# Side-chain swaps in a nanobody against a Chloroflexota metallopeptidase

A glutamate set between histidines, the signature of many metallopeptidases, marks this largely helical site. The target is a metallopeptidase family protein from a Chloroflexota bacterium, possibly a single domain of it.

Target sequence: MPLRLDRDEFEKMVSLALDELPDWVREHMNNVAVTLALWPSREQLDSVGARHRGSLLGLYEGIPLTRRGRGYYLTPPDRITLFQRPLERHAGSRSHLVELIRDTIVHEVAHHFGLSDDHLRELNR

Starting nanobody: DVQLVESGGGLVHPGGSLRLSCAASGRTFGIVSMGWFRQAPGKDREFVAAIMWLSGRTYYADSVQGRFTISRDNDKNSVYLQMNSLKPEDTAVYYCAALARLPVRGAYEVEDYWGRGTQVTVSS

Here is the predicted structure of the unmutated complex.
């Protein structure tokens, strides 16, 4: 029985997850925007080699270093996109969905900043 | 490749109790959560309970809140579902499930793994 939330309800779940982020994650997100999409795009799937759109829950995207030299006056924020339908597909309840969103953000941030699985276990709160 | 094996199902009277077990084997790294789903004849599979692997936080369907308890044993790679105050509407095949995170280039994919199920029948 997959969840199927309207946009407003899903945004509430995301807001709750953001309120529950560990402090170390918040510190890494000072210049990171959180955006929402129903599904990952084909370009996003291809960029990471994902097998199908239902398996990608979120994606951290930054400005490639090769483009930084031409637009160095201002650097736009990095972005974490959360994919609503994949997240709903893998959650059993609204409270479970909030935790899955939180876990997704934590892992995208950790992966981008090179934090190890052992470090995540120590910070698992 | 994760293999999940359920046990502990059976026949009980209303108000009775059962404890389901699920043992995970194979390569169990990257598990995000484990939990239980159930499917009654002619109905869709529904969520029962989940436990997050790292944090230990637990989540329950409204219909079982207060009656069922999920727990885990890290040493045995096992999860348990203690089912108390059973009702006829709890009759179903109960499936153990795991959600695992698999790294891909610069991100993670998720994948579901399922057990074969164990029958629970609550009947007077």
């Amino acid at each position: 029985m997959p969840l199927r939330l309207d946009r407003d309800e899903f945004e509430k779940m995301v807001s709750l997850a953001l309120d529950e982020l560990p402090d170390w994650v918040r510190e890494h997100m000072n210049n990171v925007a959180v955006t929402l999409a129903l599904w990952p795009s084909r370009e996003q799937l291809d960029s990471v080699g994902a097998r199908h759109r239902g398996s990608l829950l979120g994606l951290y995207e930054g400005i490639p270093l090769t483009r930084r030299g031409r637009g160095y006056y201002l650097t736009p924020p990095d972005r974490i996109t959360l994919f609503q339908r994949p997240l709903e597909r893998h959650a059993g309840s609204r409270s479970h969905l909030v935790e899955l969103i939180r876990d997704t953000i934590v892992h995208e941030v950790a992966h981008h900043f090179g934090l190890s699985d052992d470090h995540l276990r120590e910070l698992n709160r | 490749d994760v293999q999940l094996v359920e046990s502990g199902g059976g026949l009980v009277h209303p108000g009775g109790s059962l404890r389901l077990s699920c043992a995970a084997s194979g390569r169990t790294f990257g598990i995000v959560s484990m939990g239980w789903f159930r499917q009654a004849p002619g109905k869709d599979r529904e969520f029962v309970a989940a436990i997050m692997w790292l944090s230990g936080r637990t989540y329950y369907a409204d219909s079982v809140q207060g009656r069922f308890t999920i727990s885990r044993d890290n040493d045995k790679n096992s999860v348990y579902l203690q089912m108390n105050s059973l009702k006829p509407e709890d009759t179903a095949v109960y499936y153990c499930a795991a959600l695992a995170r698999l790294p891909v280039r610069g991100a993670y994919e998720v994948e579901d793994y399922w057990g074969r199920g164990t029958q629970v029948t609550v009947s007077s």

All structures and effects on binding are computational predictions, not measurements. Numbering is sequential along each chain, not by an antibody scheme. Swaps are in the nanobody, and each mutant is compared with the parent, the best design so far.

## R105S

The predicted effect of R105S is weaker binding. In the parent, CDR3 residue R105 hydrogen-bonds to the backbone of target D46 and S47, and lies against V48, pairing with its main chain. Serine probably lacks the reach for this, though the mutant has no reliable pose to show it.

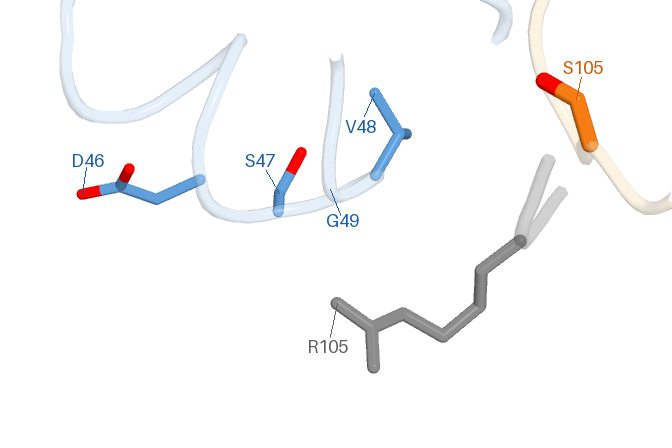
R105S near target D46, S47 and V48, with the old side chain gray, the new one orange and target residues blue. Only one of the repeated predictions is pictured each time, with dashes for its possible hydrogen bonds; the text goes by what most predictions agree on, which may be fewer bonds.

## R105M+Y108N

R105M+Y108N is predicted to behave as a compromised binder. Methionine keeps much of arginine's length but none of its side-chain hydrogen-bond donors, while asparagine removes the CDR3 ring resting on target H107 and H111. The pose is uncertain, and either loss could matter.

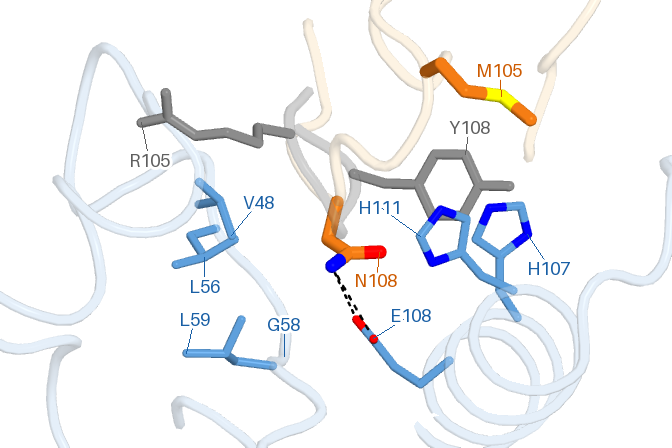
R105M+Y108N near target V48, H107 and H111.

## S55V+R105T+A107Q

The modelled S55V+R105T+A107Q mutant associates far less readily than the parent. Binder S55, in CDR2, only grazes the target, whereas R105 and A107 both sit on target V48. Shortening one and enlarging the other may spoil that fit, but no dependable pose emerges.

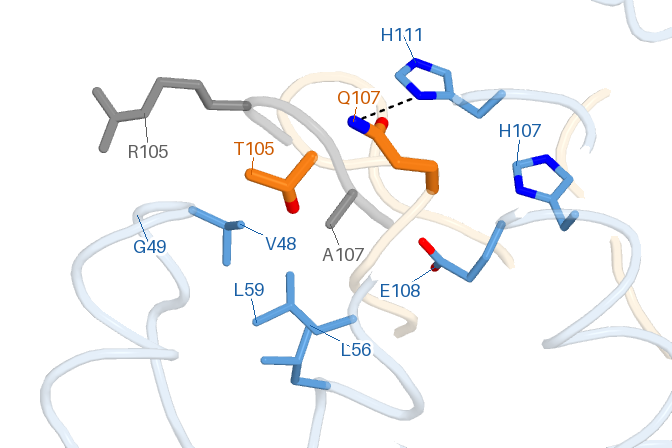
R105T and A107Q around target V48, L56 and L59.

## L54K+R101Y+D112S

L54K+R101Y+D112S against the parent: the predicted advantage goes to the parent. Lysine puts a positive charge where binder L54 meets target R121, and tyrosine cannot reproduce the salt bridge from binder R101 to target D103. Binder D112 has little contact to lose. The mutant's placement is unresolved.

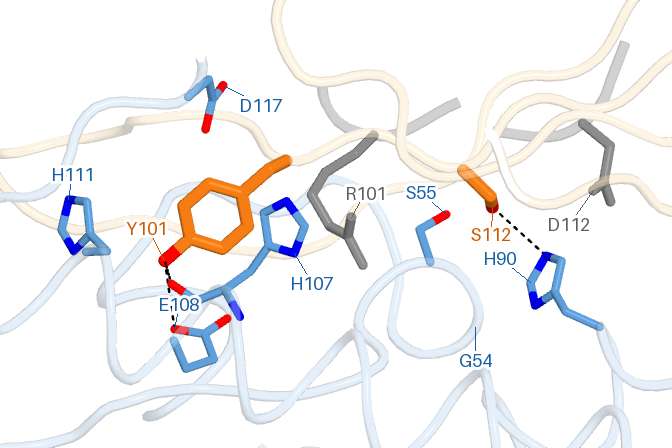
R101Y and D112S with target H90, H107 and H111.

## R57W+Y108H

For R57W+Y108H, predicted affinity falls sharply. Tryptophan removes the charge pairing binder R57 with target E99, and histidine offers target H107 and H111 a smaller, more polar ring. Both are plausible costs, though there is no trustworthy pose to check.

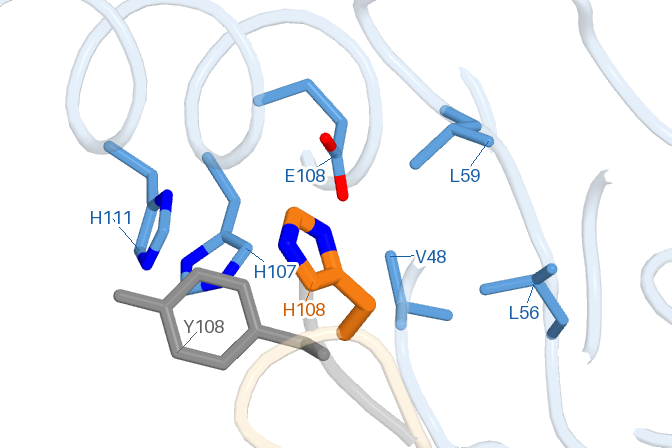
Y108H beside target H107 and H111.

## R105L+E109Y+V110Q

R105L+E109Y+V110Q is expected to weaken binding greatly, and its pose is unsettled. Besides losing R105, it gives up the polar bonds from binder E109 to target R51 and S55. It also puts a polar amide where binder V110 nestles against target S55, L57 and H90.

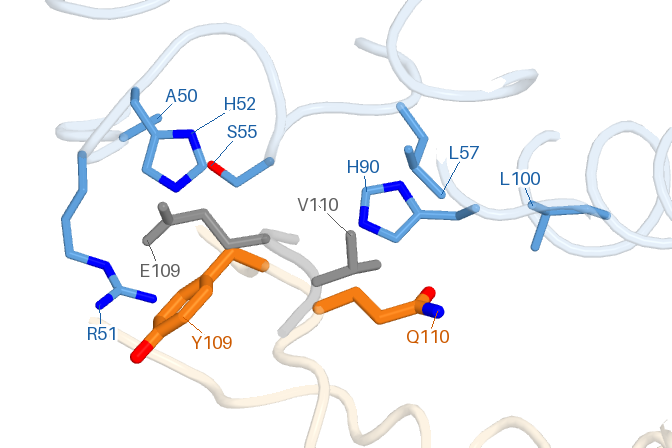
E109Y and V110Q, laid onto the parent's pose, near target R51, S55, L57 and H90.

## G106P

G106P behaves as a poorer binder in the prediction, with no clear pose. Binder G106 merely brushes target H111, so contacts explain little. Proline may restrict a backbone shape that CDR3 needs.

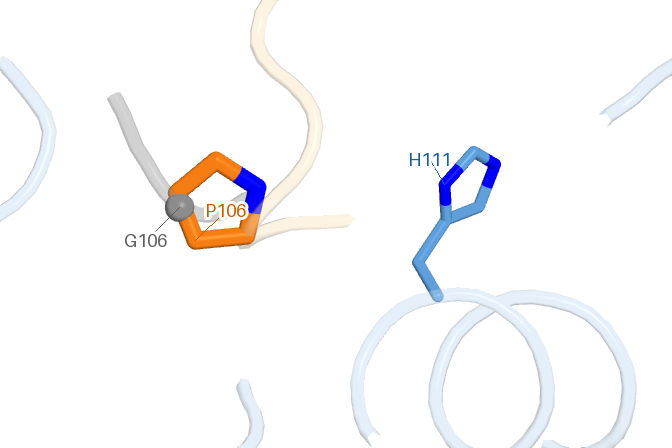
G106P near target H111.

## A50G

The A50G mutant is predicted to associate far more readily, and becomes the parent. CDR2 residue A50 makes faint contact with target H96, and glycine makes no steady contact at all. Binder Y59 moves its hydrogen bond from target E99 to H96, while binder R57 and L99 gain packing on target E99 and L100, respectively. The R101 salt bridge to target D103 and the R105 bond to target D46 disappear. The interface seems to resettle, but these trades do not clearly explain the gain.

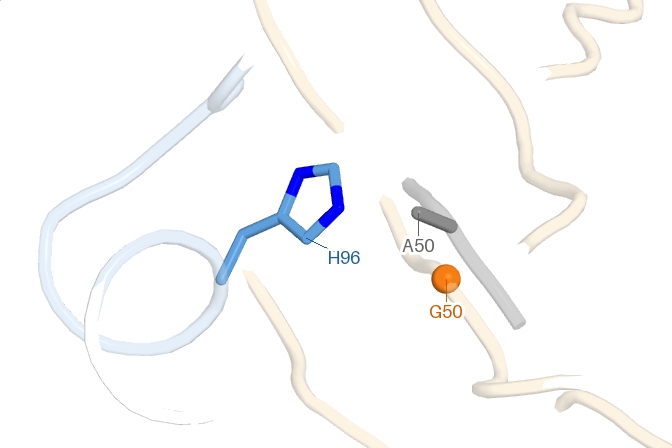
A50G near target H96.

## G30S+Y59T

G30S+Y59T against the parent: the computed advantage goes to the mutant, and both swaps carry forward. Binder position 30, in CDR1, has no steady target contact either way. T59 keeps the tyrosine's packing on target S95 and H96 without its hydrogen bond, suggesting that a compact side chain suffices. Target S55 exchanges a hydrogen bond with binder E109 for one with the V110 backbone. Neither swap can be credited alone.

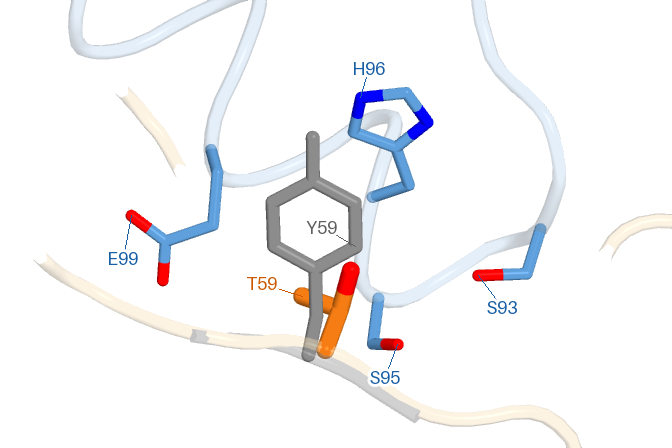
Y59T beside target S95 and H96.

## L54F+V104I+E109L

For L54F+V104I+E109L, modelled affinity falls. Binder L54 contacts target L120, R121 and N124, whereas phenylalanine keeps only R121, perhaps because a flat ring fits less well. Binder L109 still packs but cannot make glutamate's hydrogen bonds to the backbone of target R51 and H52. Binder position 104 stays marginal at target V48.

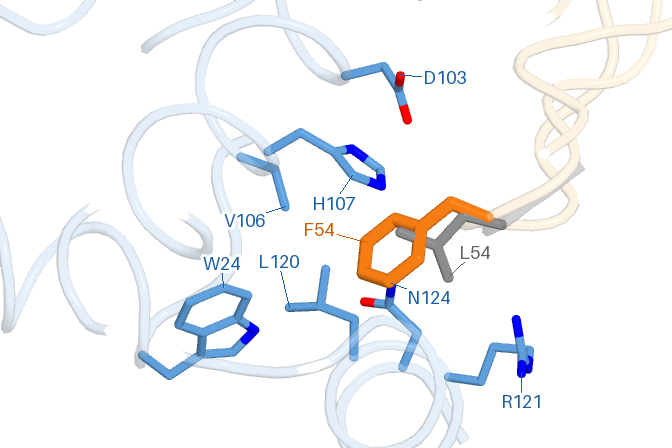
L54F among target L120, R121 and N124.

## G50A+R57K+D112E

The predicted effect of G50A+R57K+D112E is stronger binding, and this mutant becomes the parent. The restored alanine now packs on target H96, so glycine is not required here. K57 keeps the parent's salt bridges to target E20 and E99 while avoiding arginine's close approach to the like-charged target R102. The longer E112 reaches target H90, adding packing and a hydrogen bond. Any of these could outweigh the hydrogen bonds lost at binder E109 and V110.

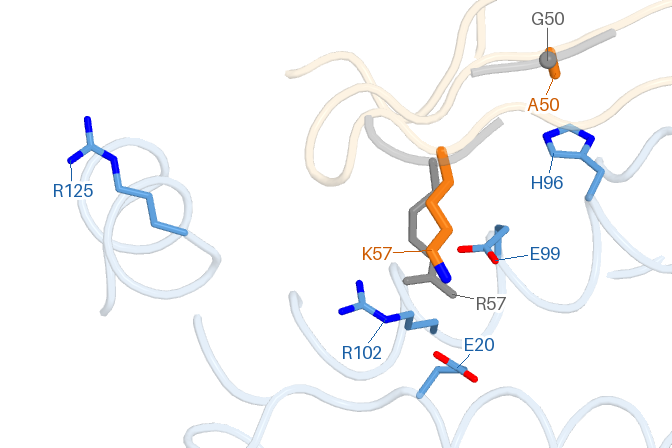
G50A and R57K near target E20, H96, E99 and R102.

## M52S

M52S is predicted to be a severely compromised binder. CDR2 residue M52 spreads across target E99, L100 and D103. Serine trades that packing for a hydrogen bond to D103, and binder R101 loses the salt bridge to D103 that it makes in this parent. A small polar group appears to be a poor substitute for methionine's nonpolar bulk.

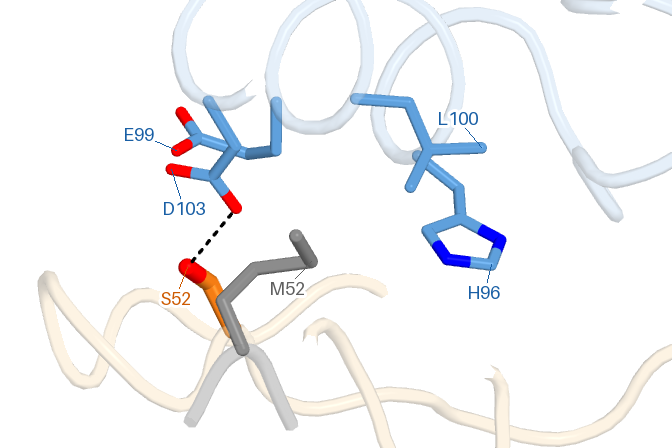
M52S facing target E99, L100 and D103.

## L99V+E109K

In the model, L99V+E109K associates much less readily than the parent. The shorter valine scarcely reaches target H90. Lysine loses glutamate's packing on target A50 and hydrogen bond to S55, and may be repelled by target R51. Binder R105 also lets go of target V48, and new hydrogen bonds to target H96 and H111 apparently do not compensate.

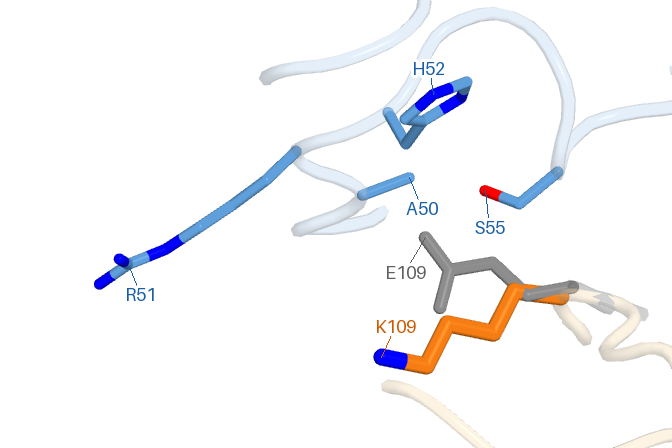
E109K near target A50, R51 and S55.

## G106S+A107S+V110F

G106S+A107S+V110F against the parent: the prediction strongly favors the parent. Binder S106 remains peripheral, and S107 adds hydrogen bonds to target E108 and the G58 backbone. F110 keeps its main-chain pairing and its contact with target L57, but loses valine's packing on target S55 and H90. That lost fit, or strain from replacing glycine, may outweigh the new bonds.

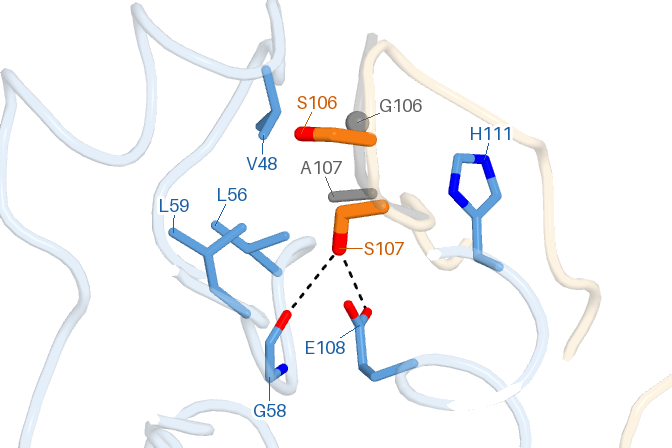
G106S and A107S near target V48, G58, E108 and H111.

## S55L+K57E

For S55L+K57E, computed affinity drops steeply. Binder L55 gains packing on target N124. E57 forms a salt bridge with target R102, but gives up those with E20 and E99 and places a negative charge beside E99. The charge reversal is the likelier cause, although it is not tested alone.

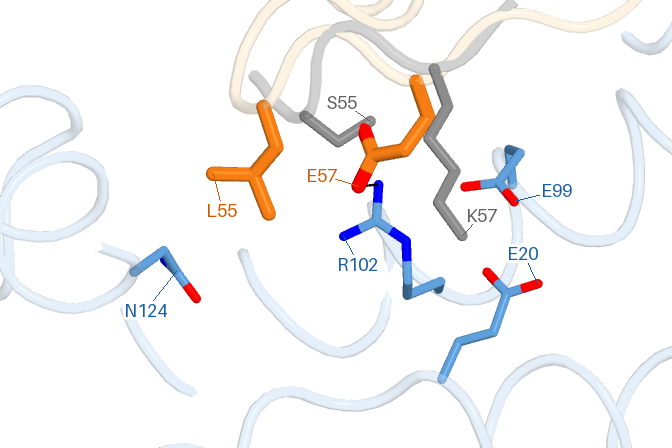
S55L and K57E near target E20, E99, R102 and N124.

## The resulting design

The best design is the G50A+R57K+D112E mutant, which differs from the start by G30S+R57K+Y59T+D112E. It has a confidently modelled interface and is predicted to bind far better than the starting nanobody.

Final nanobody: DVQLVESGGGLVHPGGSLRLSCAASGRTFSIVSMGWFRQAPGKDREFVAAIMWLSGKTTYADSVQGRFTISRDNDKNSVYLQMNSLKPEDTAVYYCAALARLPVRGAYEVEEYWGRGTQVTVSS

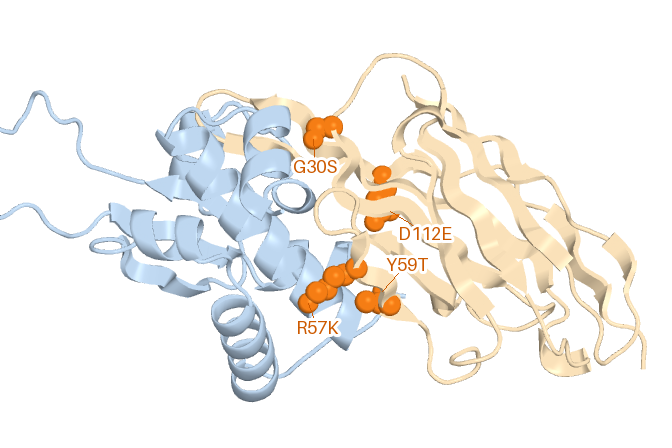
The final complex, with the target pale blue, the binder pale orange and side chains that differ from the start as orange spheres.

## What the predictions favor

In CDR2, the predictions favor a long nonpolar side chain at position 52, over target E99, L100 and D103, and a positive one at 57, facing target E20 and E99. Leucine suits position 54 near target L120 and R121, and compact residues suffice at 50 and 59 against target H96.

In CDR3, they favor R105 along target S47 and V48, glycine at 106, R101 toward target D103, and Y108 on target H107 and H111. Binder E109 and V110 hold the stretch around target S55, while L99, V110 and E112 gather at target H90. Only positions 50, 52, 105 and 106 are tested singly, so the other preferences are less certain.

The changes to avoid are shrinking M52 or R105, stiffening G106 and, more tentatively, reversing the charge at 57 or 109 or placing aromatic rings at 54 or 110. Extra hydrogen bonds do not rescue predicted binding in mutants that give up close packing.